Interface edits in a minibinder against a radical SAM protein

The target was the Radical SAM core domain-containing protein from Thermodesulfobacteriota.

Target sequence: MVSLGIESANPQILARHKSGVSLDVVRATVKQIQTAGLRAKGLFMMGLPGETEESIRQTSDFIISLGLDDMNMSKFTPFPGAPLWPTIKEEGDFNEDWRLMNCLNFVFIPNGIASKERLDLLYNKHVKRFYSDHEWRRKFRRRLWQHRKSLAYLIHHLPSFWLAKRRFDPGRW

Starting binder sequence: SKKKRKIRKILKKLLKYFKKKKKKFEKKVIKIFDKLVDKTGNKSPTSPKFLKKQIFLSSIAQFLHQKIQRPIYILAVLLDD

Here is the predicted structure of the unmutated complex.
Amino acid sequence: MVSLGIESANPQILARHKSGVSLDVVRATVKQIQTAGLRAKGLFMMGLPGETEESIRQTSDFIISLGLDDMNMSKFTPFPGAPLWPTIKEEGDFNEDWRLMNCLNFVFIPNGIASKERLDLLYNKHVKRFYSDHEWRRKFRRRLWQHRKSLAYLIHHLPSFWLAKRRFDPGRW
Amino acid sequence: SKKKRKIRKILKKLLKYFKKKKKKFEKKVIKIFDKLVDKTGNKSPTSPKFLKKQIFLSSIAQFLHQKIQRPIYILAVLLDD
């Protein structure tokens, strides 16, 4: 599986944070990877400075249009020494609690997003959207069917699965 | 069919397992980062070693969290059938 670092599909965000990325080249590259019989994974980031609900939607629409085999949506976290650190408080609401700077939480809320709660909802909505996509589900179900014998073997021979059945059938224990 | 119903019960148990594992993992990450910050006595550590450690641990936490979260989304899709 080949991973592509794309971050965003909004032109203004790309120009600020990932210069030199062309969305047309990304589309062509994904097609080339898949034509070669490999799986394509896209790497994206939500909550960069300049992010809005519109730019999040644009990126989500682009992700669906790519037909990716997998994707990862990271949460932007400003760290000291990064280029954005000196001006980050001008770009949004920044919670400087280092205990929370673990990349599992939004600690920075861009000015274009109403609240942390709203950003959390948008994150979950758009990640769920990817796995709910009909083309992705079709590809995934096809892969399950192709590997159905291996999956059946693992399910049938898993010690934990057999142990769970024995717990509900005391005649054996 | 009985086989389909049995498979759905297994999928539901797996989904519950991964959701519980996710919550436990998130709590462990919070504790690790609490200890990391407490060792410095500082909310804004300036040490290059501390910063590198925090970035490294955050990258690992995100990677492992994704490995837990992806099965949750996939199992939900399978159960939606």
């Amino acid at each position: 599986m080949v991973s592509l670092g794309i971050e965003s599909a909004n032109p203004q965000i790309l120009a600020r944070h990932k210069s030199g990325v062309s969305l047309d080249v990304v589309r062509a590259t994904v097609k080339q990877i898949q034509t070669a019989g490999l799986r394509a994974k896209g790497l994206f980031m939500m909550g960069l400075p300049g992010e809005t609900e519109e730019s999040i939607r644009q990126t989500s629409d682009f992700i669906i249009s790519l037909g990716l085999d997998d994707m990862n949506m990271s949460k932007f976290t400003p760290f000291p020494g990064a280029p954005l650190w000196p001006t980050i408080k001008e770009e949004g609401d920044f919670n400087e609690d280092w205990r929370l700077m673990n990349c599992l939480n939004f600690v920075f809320i861009p000015n274009g997003i109403a609240s942390k709660e709203r950003l959390d909802l948008l994150y979950n909505k758009h990640v769920k959207r990817f796995y709910s996509d009909h083309e992705w589900r079709r590809k995934f179900r096809r892969r399950l069917w192709q590997h159905r014998k291996s999956l059946a073997y693992l399910i049938h021979h898993l010690p934990s699965f057999w142990l769970a059945k024995r717990r509900f059938d005391p005649g054996r224990w | 069919s009985k086989k389909k119903r049995k498979i759905r019960k297994i999928l539901k148990k797996l989904l519950k397992y991964f959701k519980k594992k996710k919550k436990k993992f998130e709590k462990k990450v919070i504790k690790i980062f609490d200890k990391l910050v407490d060792k410095t006595g500082n909310k804004s550590p300036t040490s290059p070693k501390f910063l590198k450690k925090q970035i490294f641990l955050s990258s690992i936490a995100q990677f492992l969290h994704q490995k837990i979260q992806r099965p949750i989304y996939i199992l939900a899709v399978l159960l939606d059938d």

All structures and outcomes described here were computed predictions, unverified by measurement.

The complex formed with the first mutant, F33L/D34N, was likely looser than with the starting design. Binder F33 had rested against target R99, M101 and N102, whereas leucine reached only N102, and asparagine reduced the salt bridge from binder D34 to target R99 to a glancing contact. The smaller leucine may have covered this loop less well, although the edits were not separated.

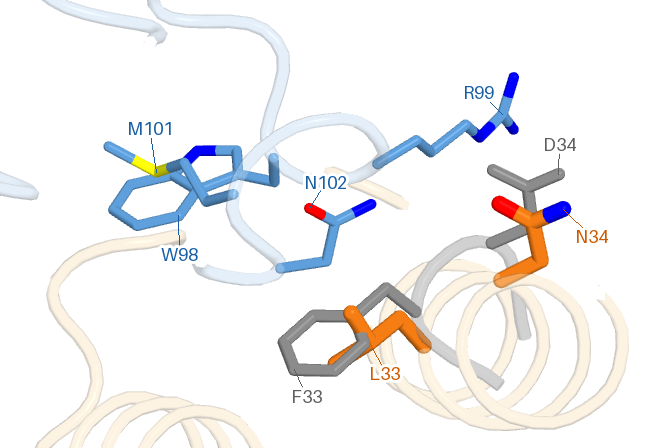
F33L/D34N beside target W98, R99, M101 and N102, with old side chains in gray, new ones in orange and target residues in blue. In every panel, a dashed line is a polar contact in that particular model; the description keeps to bonds found in a majority of the models.

The predicted binding outcome for K43L/D80H, again compared with the starting design, was a loss. The backbone hydrogen bond from binder K43 to target W98 disappeared, while binder position 80 had no lasting contact in either form. The binder's loop may have tolerated leucine poorly.

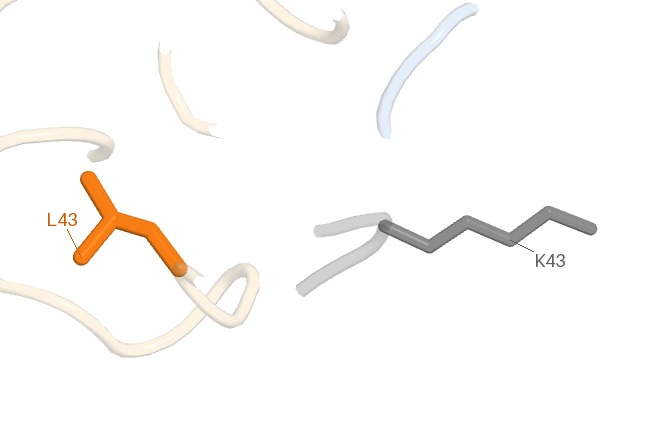
K43L, with the old binder laid onto the new pose and no target residue near enough to draw.

Next came Q54H, which was predicted to help binding. The glutamine had hydrogen-bonded to the target backbone at W98 and M101. Histidine kept the W98 bond and set its ring against target F79 and W98, while binder L51 also reached that tryptophan. A flat, polar ring probably suited a site offering both aromatic surface and exposed backbone. This mutant became the running best.

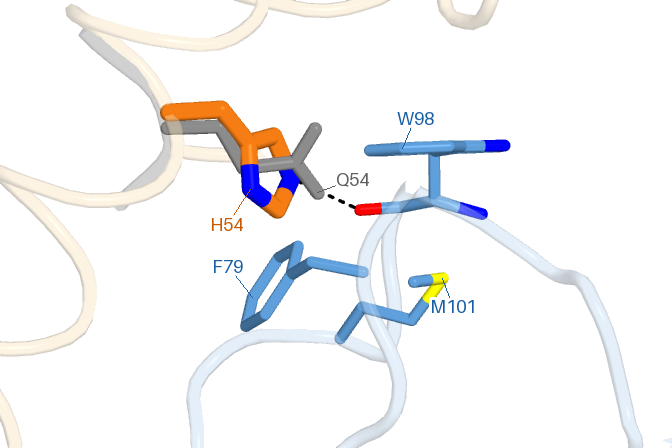
Q54H with target F79, W98 and M101.

For the P45E/R70F mutant, modelled affinity fell relative to the running best. Binder R70 had formed a salt bridge with target D70 and leaned on target Y131, but phenylalanine only grazed them. Glutamate also gave up the faint contact of binder P45 with target W98. The missing charge pair was a plausible, though not isolated, cause.

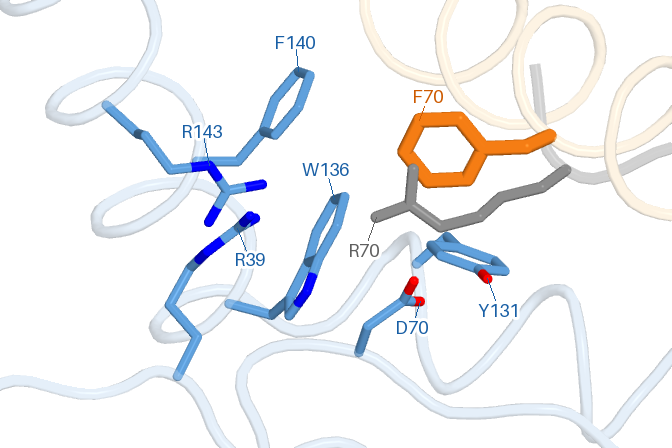
R70F amid target D70, Y131, W136, F140 and R143.

Binding was computed for L51V/Q66Y, which neither helped nor hurt. Valine preserved the contacts of binder L51 with target P80 and W98. Tyrosine stayed against target N72 but hydrogen-bonded to target D70 instead. With similar interactions apparently available either way, the running best was retained.

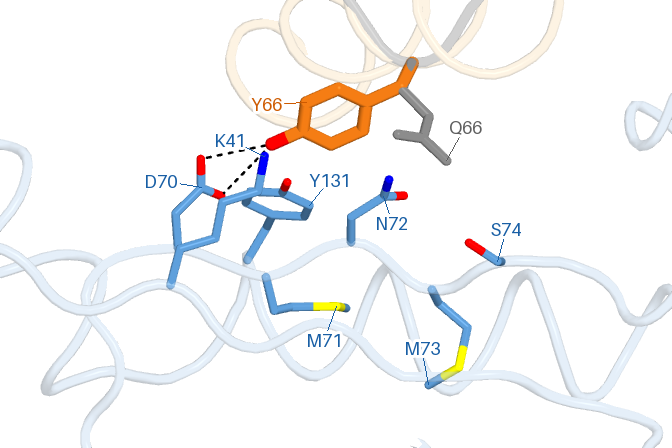
Q66Y near target D70, M71, N72 and M73.

Relative to the running best, L51F/Y73F seemed in the model to disfavor complex formation. Both side chains kept their nonpolar contacts, but removing the hydroxyl of binder Y73 eliminated a hydrogen bond to target N124. Binder H54 also lost contact with target F79. Either the missing hydroxyl or the added bulk at binder position 51 could have been responsible.

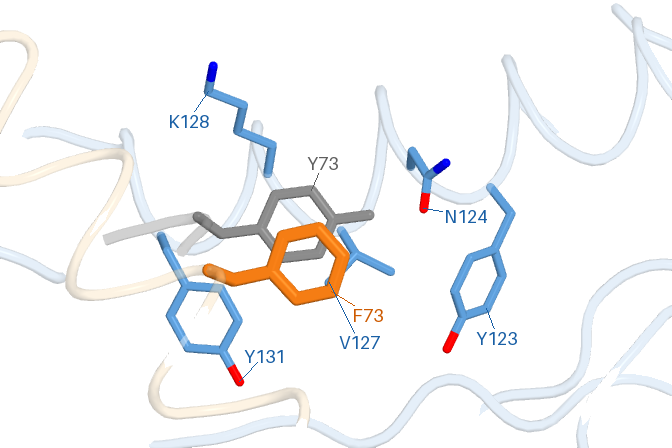
Y73F alongside target N124, V127, K128 and Y131.

The complex with the binder bearing Y17K/I74Y was likely tighter than with the running best. Binder Y74 occupied the same patch as isoleucine, against target Y131, W136 and F140, and added a hydrogen bond to target D70. Tyrosine appeared well matched to an aromatic site with an acidic edge. Credit could not be assigned, however, since binder K17 newly met target W162, and the salt bridge to target R137 passed from binder D81 to D80. Both edits were carried forward.

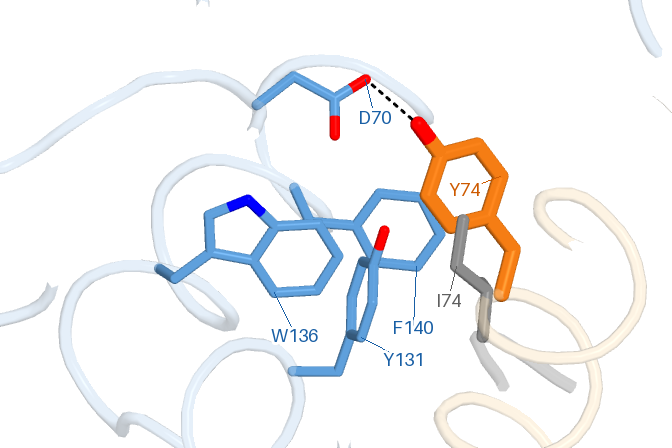
I74Y with target D70, Y131, W136 and F140.

For F33Y/S58V, the computed outcome against the running best was a large loss. Binder Y33 touched target M101 in place of R99, and valine could not reproduce the hydrogen bond from binder S58 to the target M101 backbone. Binder H54 also lost its bond to the target W98 backbone, suggesting a wider disturbance along this loop.

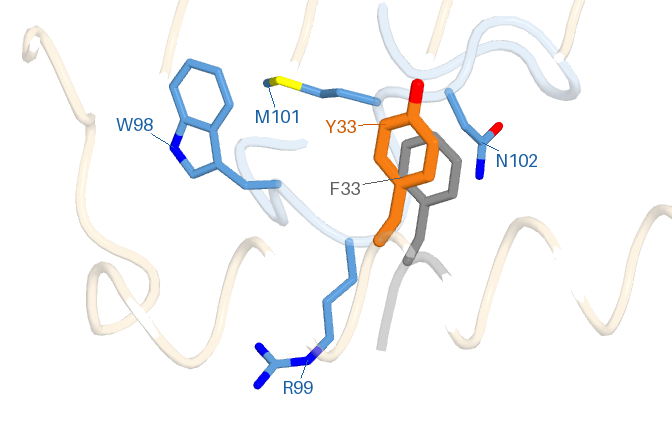
F33Y beside target W98, R99, M101 and N102.

The following mutant, Q62E/V77A, was predicted to improve binding. Binder E62 remained against target C103 and made a hydrogen bond to target S74 that the running best lacked. Alanine gave up valine's contacts with target Y131 and F140 but stayed on W136, and its backbone bonded to target R137, which also regained its salt bridge with binder D81. The smaller side chain may have let the helix end settle. Both edits were kept.

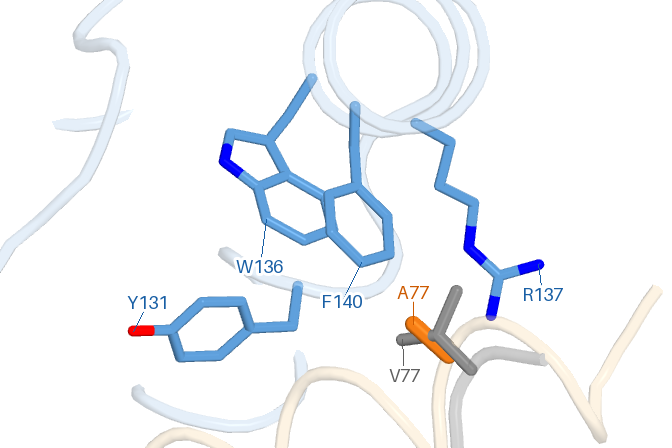
V77A among target Y131, W136, R137 and F140.

With E26K/D34N, expected affinity dropped below that of the running best. Lysine merely brushed target L104, where binder E26 had made no persistent contact. Asparagine remained against target R99 without the salt bridge. Both edits made an already lysine-rich helix more positive, which may have been unfavorable.

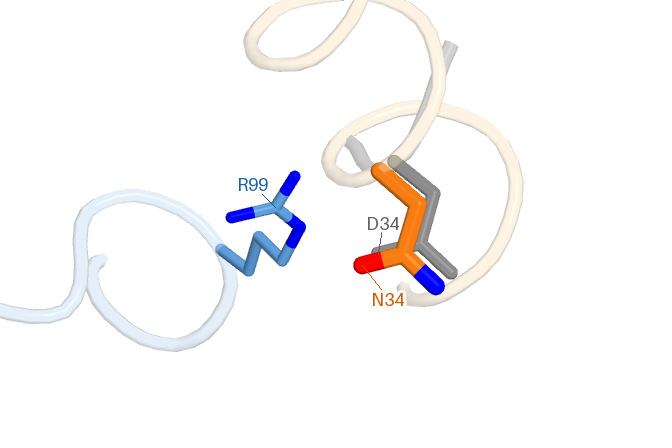
D34N beside target R99.

Binding was modelled for K17R/F33D, which hurt it severely. Arginine lost the marginal contact of binder K17 with target W162. Aspartate still met target R99 and hydrogen-bonded to target N102, but binder D38 lost its salt bridge to that arginine. A small, charged group was probably a poor substitute for the broad phenyl surface.

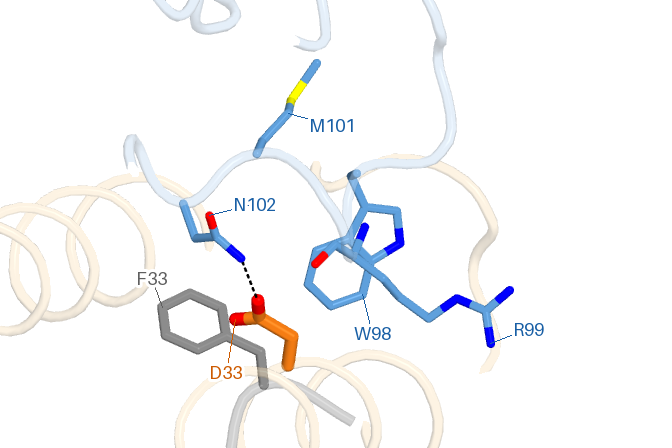
F33D with target W98, R99, M101 and N102.

Compared with the running best, K6M seemed to leave predicted complex formation unaffected. The contact of binder K6 with target P170 vanished, while binder Q66 gained a hydrogen bond to the target M73 backbone. The lysine contact appeared dispensable, and the edit was not adopted.

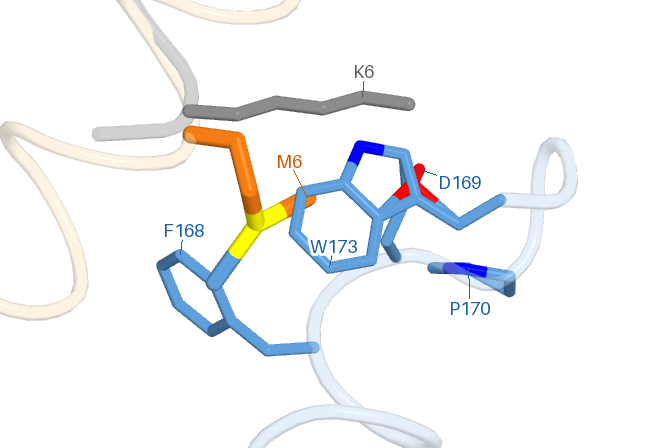
K6M near target F168, D169, P170 and W173.

The complex formed with S58R was likely no different in strength from that of the running best. Binder positions 58 and 54 both lost hydrogen bonds to the target M101 backbone, but arginine stayed against target N102 and C103 and extended to F79. Its added surface may have compensated. Serine was retained.

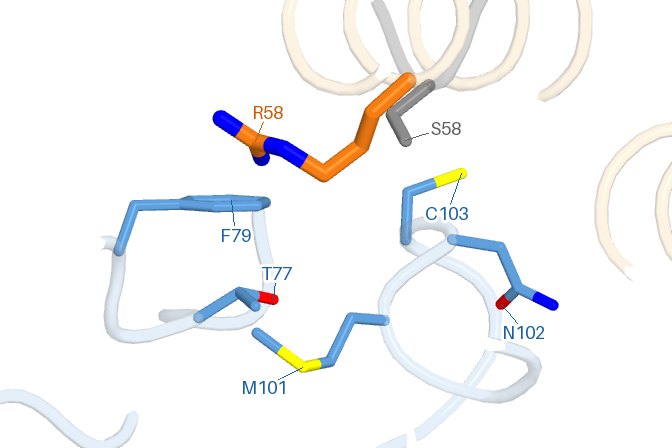
S58R with target F79, M101, N102 and C103.

The predicted result for L14M/K43L, set against the running best, was a heavy loss. Methionine met target I155, whereas binder L14 had met F161, and binder position 43 had no stable contact before or after. The binder shifted on the target, separating its H54 from target F79 and M101 and its S58 from target C103. This displacement probably mattered, although the contacts did not reveal which edit caused it.

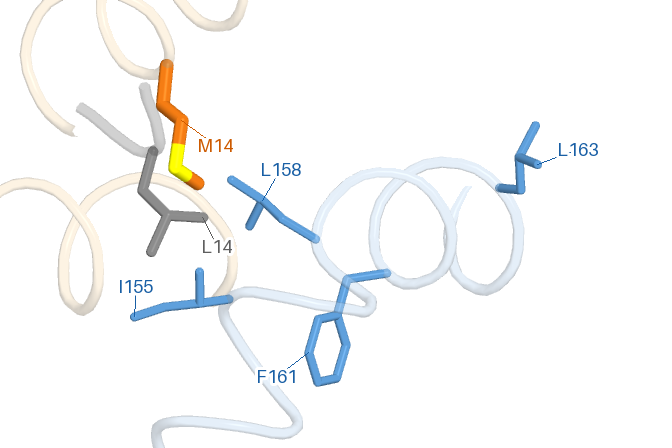
L14M among target I155, L158, F161 and L163.

Another mutant carried V29A/D81Q and was expected to weaken binding greatly. Binder V29 had lain against target N102 and L104, while alanine only skimmed L104. Glutamine stayed beside target R141 but lacked the salt bridges of binder D81 to R137 and R141. Reduced nonpolar contact and lost charge pairing may both have contributed.

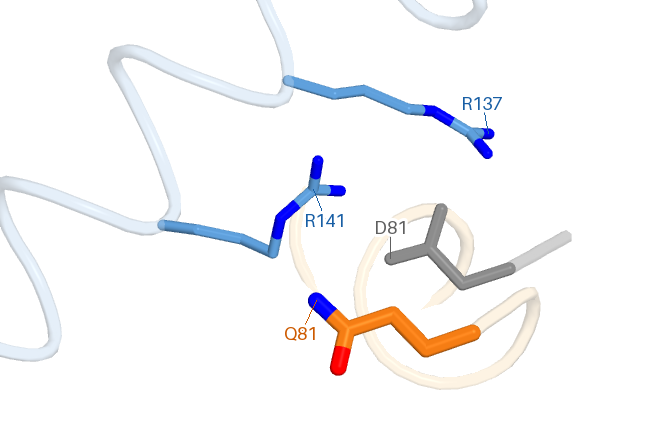
D81Q with target R137 and R141.

For D34N alone, computed affinity stayed level with the running best, which was kept. Asparagine again touched target R99 without a salt bridge, so that bridge appeared expendable. By inference, E26K and F33L were the likelier sources of the earlier losses, though F33L had been tried in a different background.

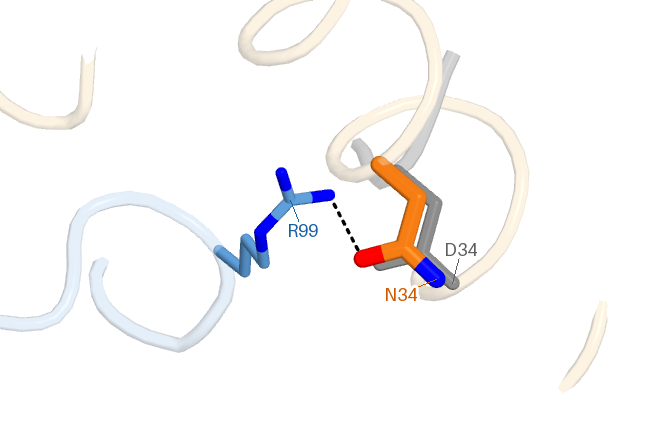
The single edit D34N beside target R99.

Binding was predicted for K3L/P45I, which made no appreciable difference. Binder position 3 did not engage the target with either side chain, and isoleucine lay against target W98 as proline had, suggesting that either nonpolar residue sufficed. Neither edit was carried forward.

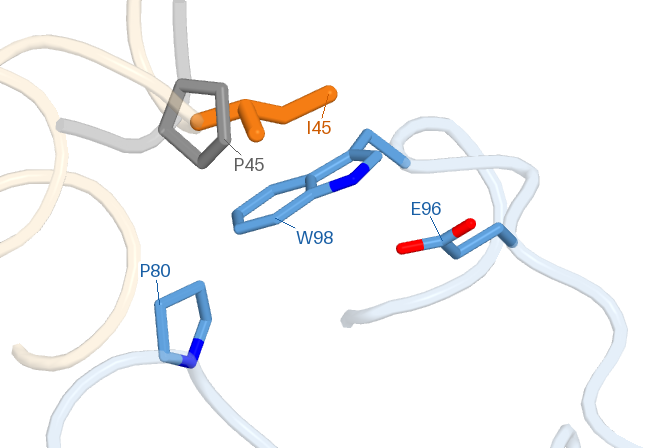
P45I near target P80, E96 and W98.

Relative to the running best, K43Q/Y74R was predicted to disfavor complex formation strongly. Binder position 43 remained out of steady contact. Arginine kept tyrosine's aromatic neighbors and formed a salt bridge with target D70, but binder R70 lost its hydrogen bond to target Y131, and binder D80 its salt bridge to target R137. Placing another positive charge near binder R70, in a largely nonpolar site, may have cost more than the new bridge returned.

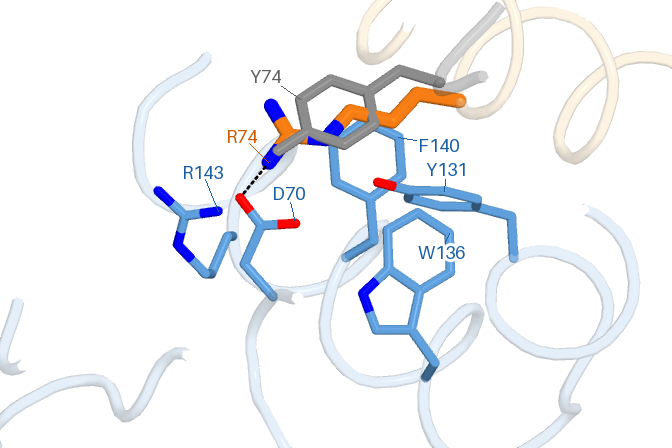
Y74R amid target D70, Y131, W136, F140 and R143.

The best design overall carried Y17K/Q54H/Q62E/I74Y/V77A. It was predicted to bind far better than the starting design, with a confidently modelled interface.

Final binder sequence: SKKKRKIRKILKKLLKKFKKKKKKFEKKVIKIFDKLVDKTGNKSPTSPKFLKKHIFLSSIAEFLHQKIQRPIYYLAALLDD

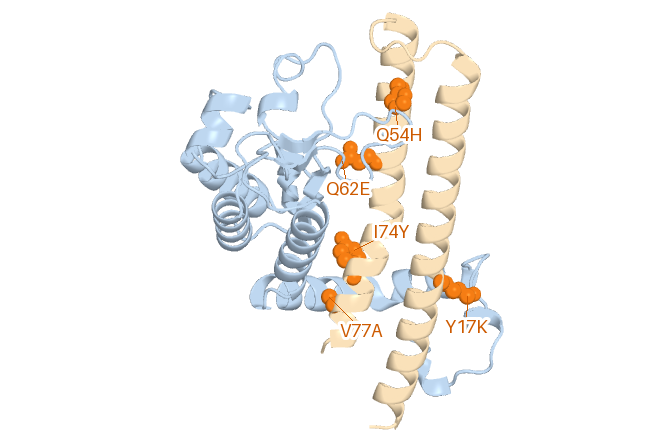
The final complex, with the target in pale blue, the binder in pale orange and side chains that differ from the start as orange spheres.

Along the target loops containing F79 and W98 to L104, the predictions favored a binder with nonpolar side chains at V29, F33, V37, L51 and I55, and a hydrogen-bonding ring at H54, the only improvement isolated to a single edit. Near target D70, S74 and the adjoining aromatic patch, they favored a hydrogen-bond acceptor at binder E62, a positive charge at R70, tyrosines at 73 and 74, and a small residue at 77. The binder's acidic D80 and D81 complemented target R137 and R141.

Binder positions 6, 34, 45, 58 and 66 each tolerated at least one substitution. The changes to avoid, all inferred from paired edits, were replacing binder F33 or L14, shrinking V29, enlarging L51, introducing lysine at 26, leucine at 43 or valine at 58, removing the Y73 hydroxyl, neutralizing R70 or D81, and putting a positive charge at 74.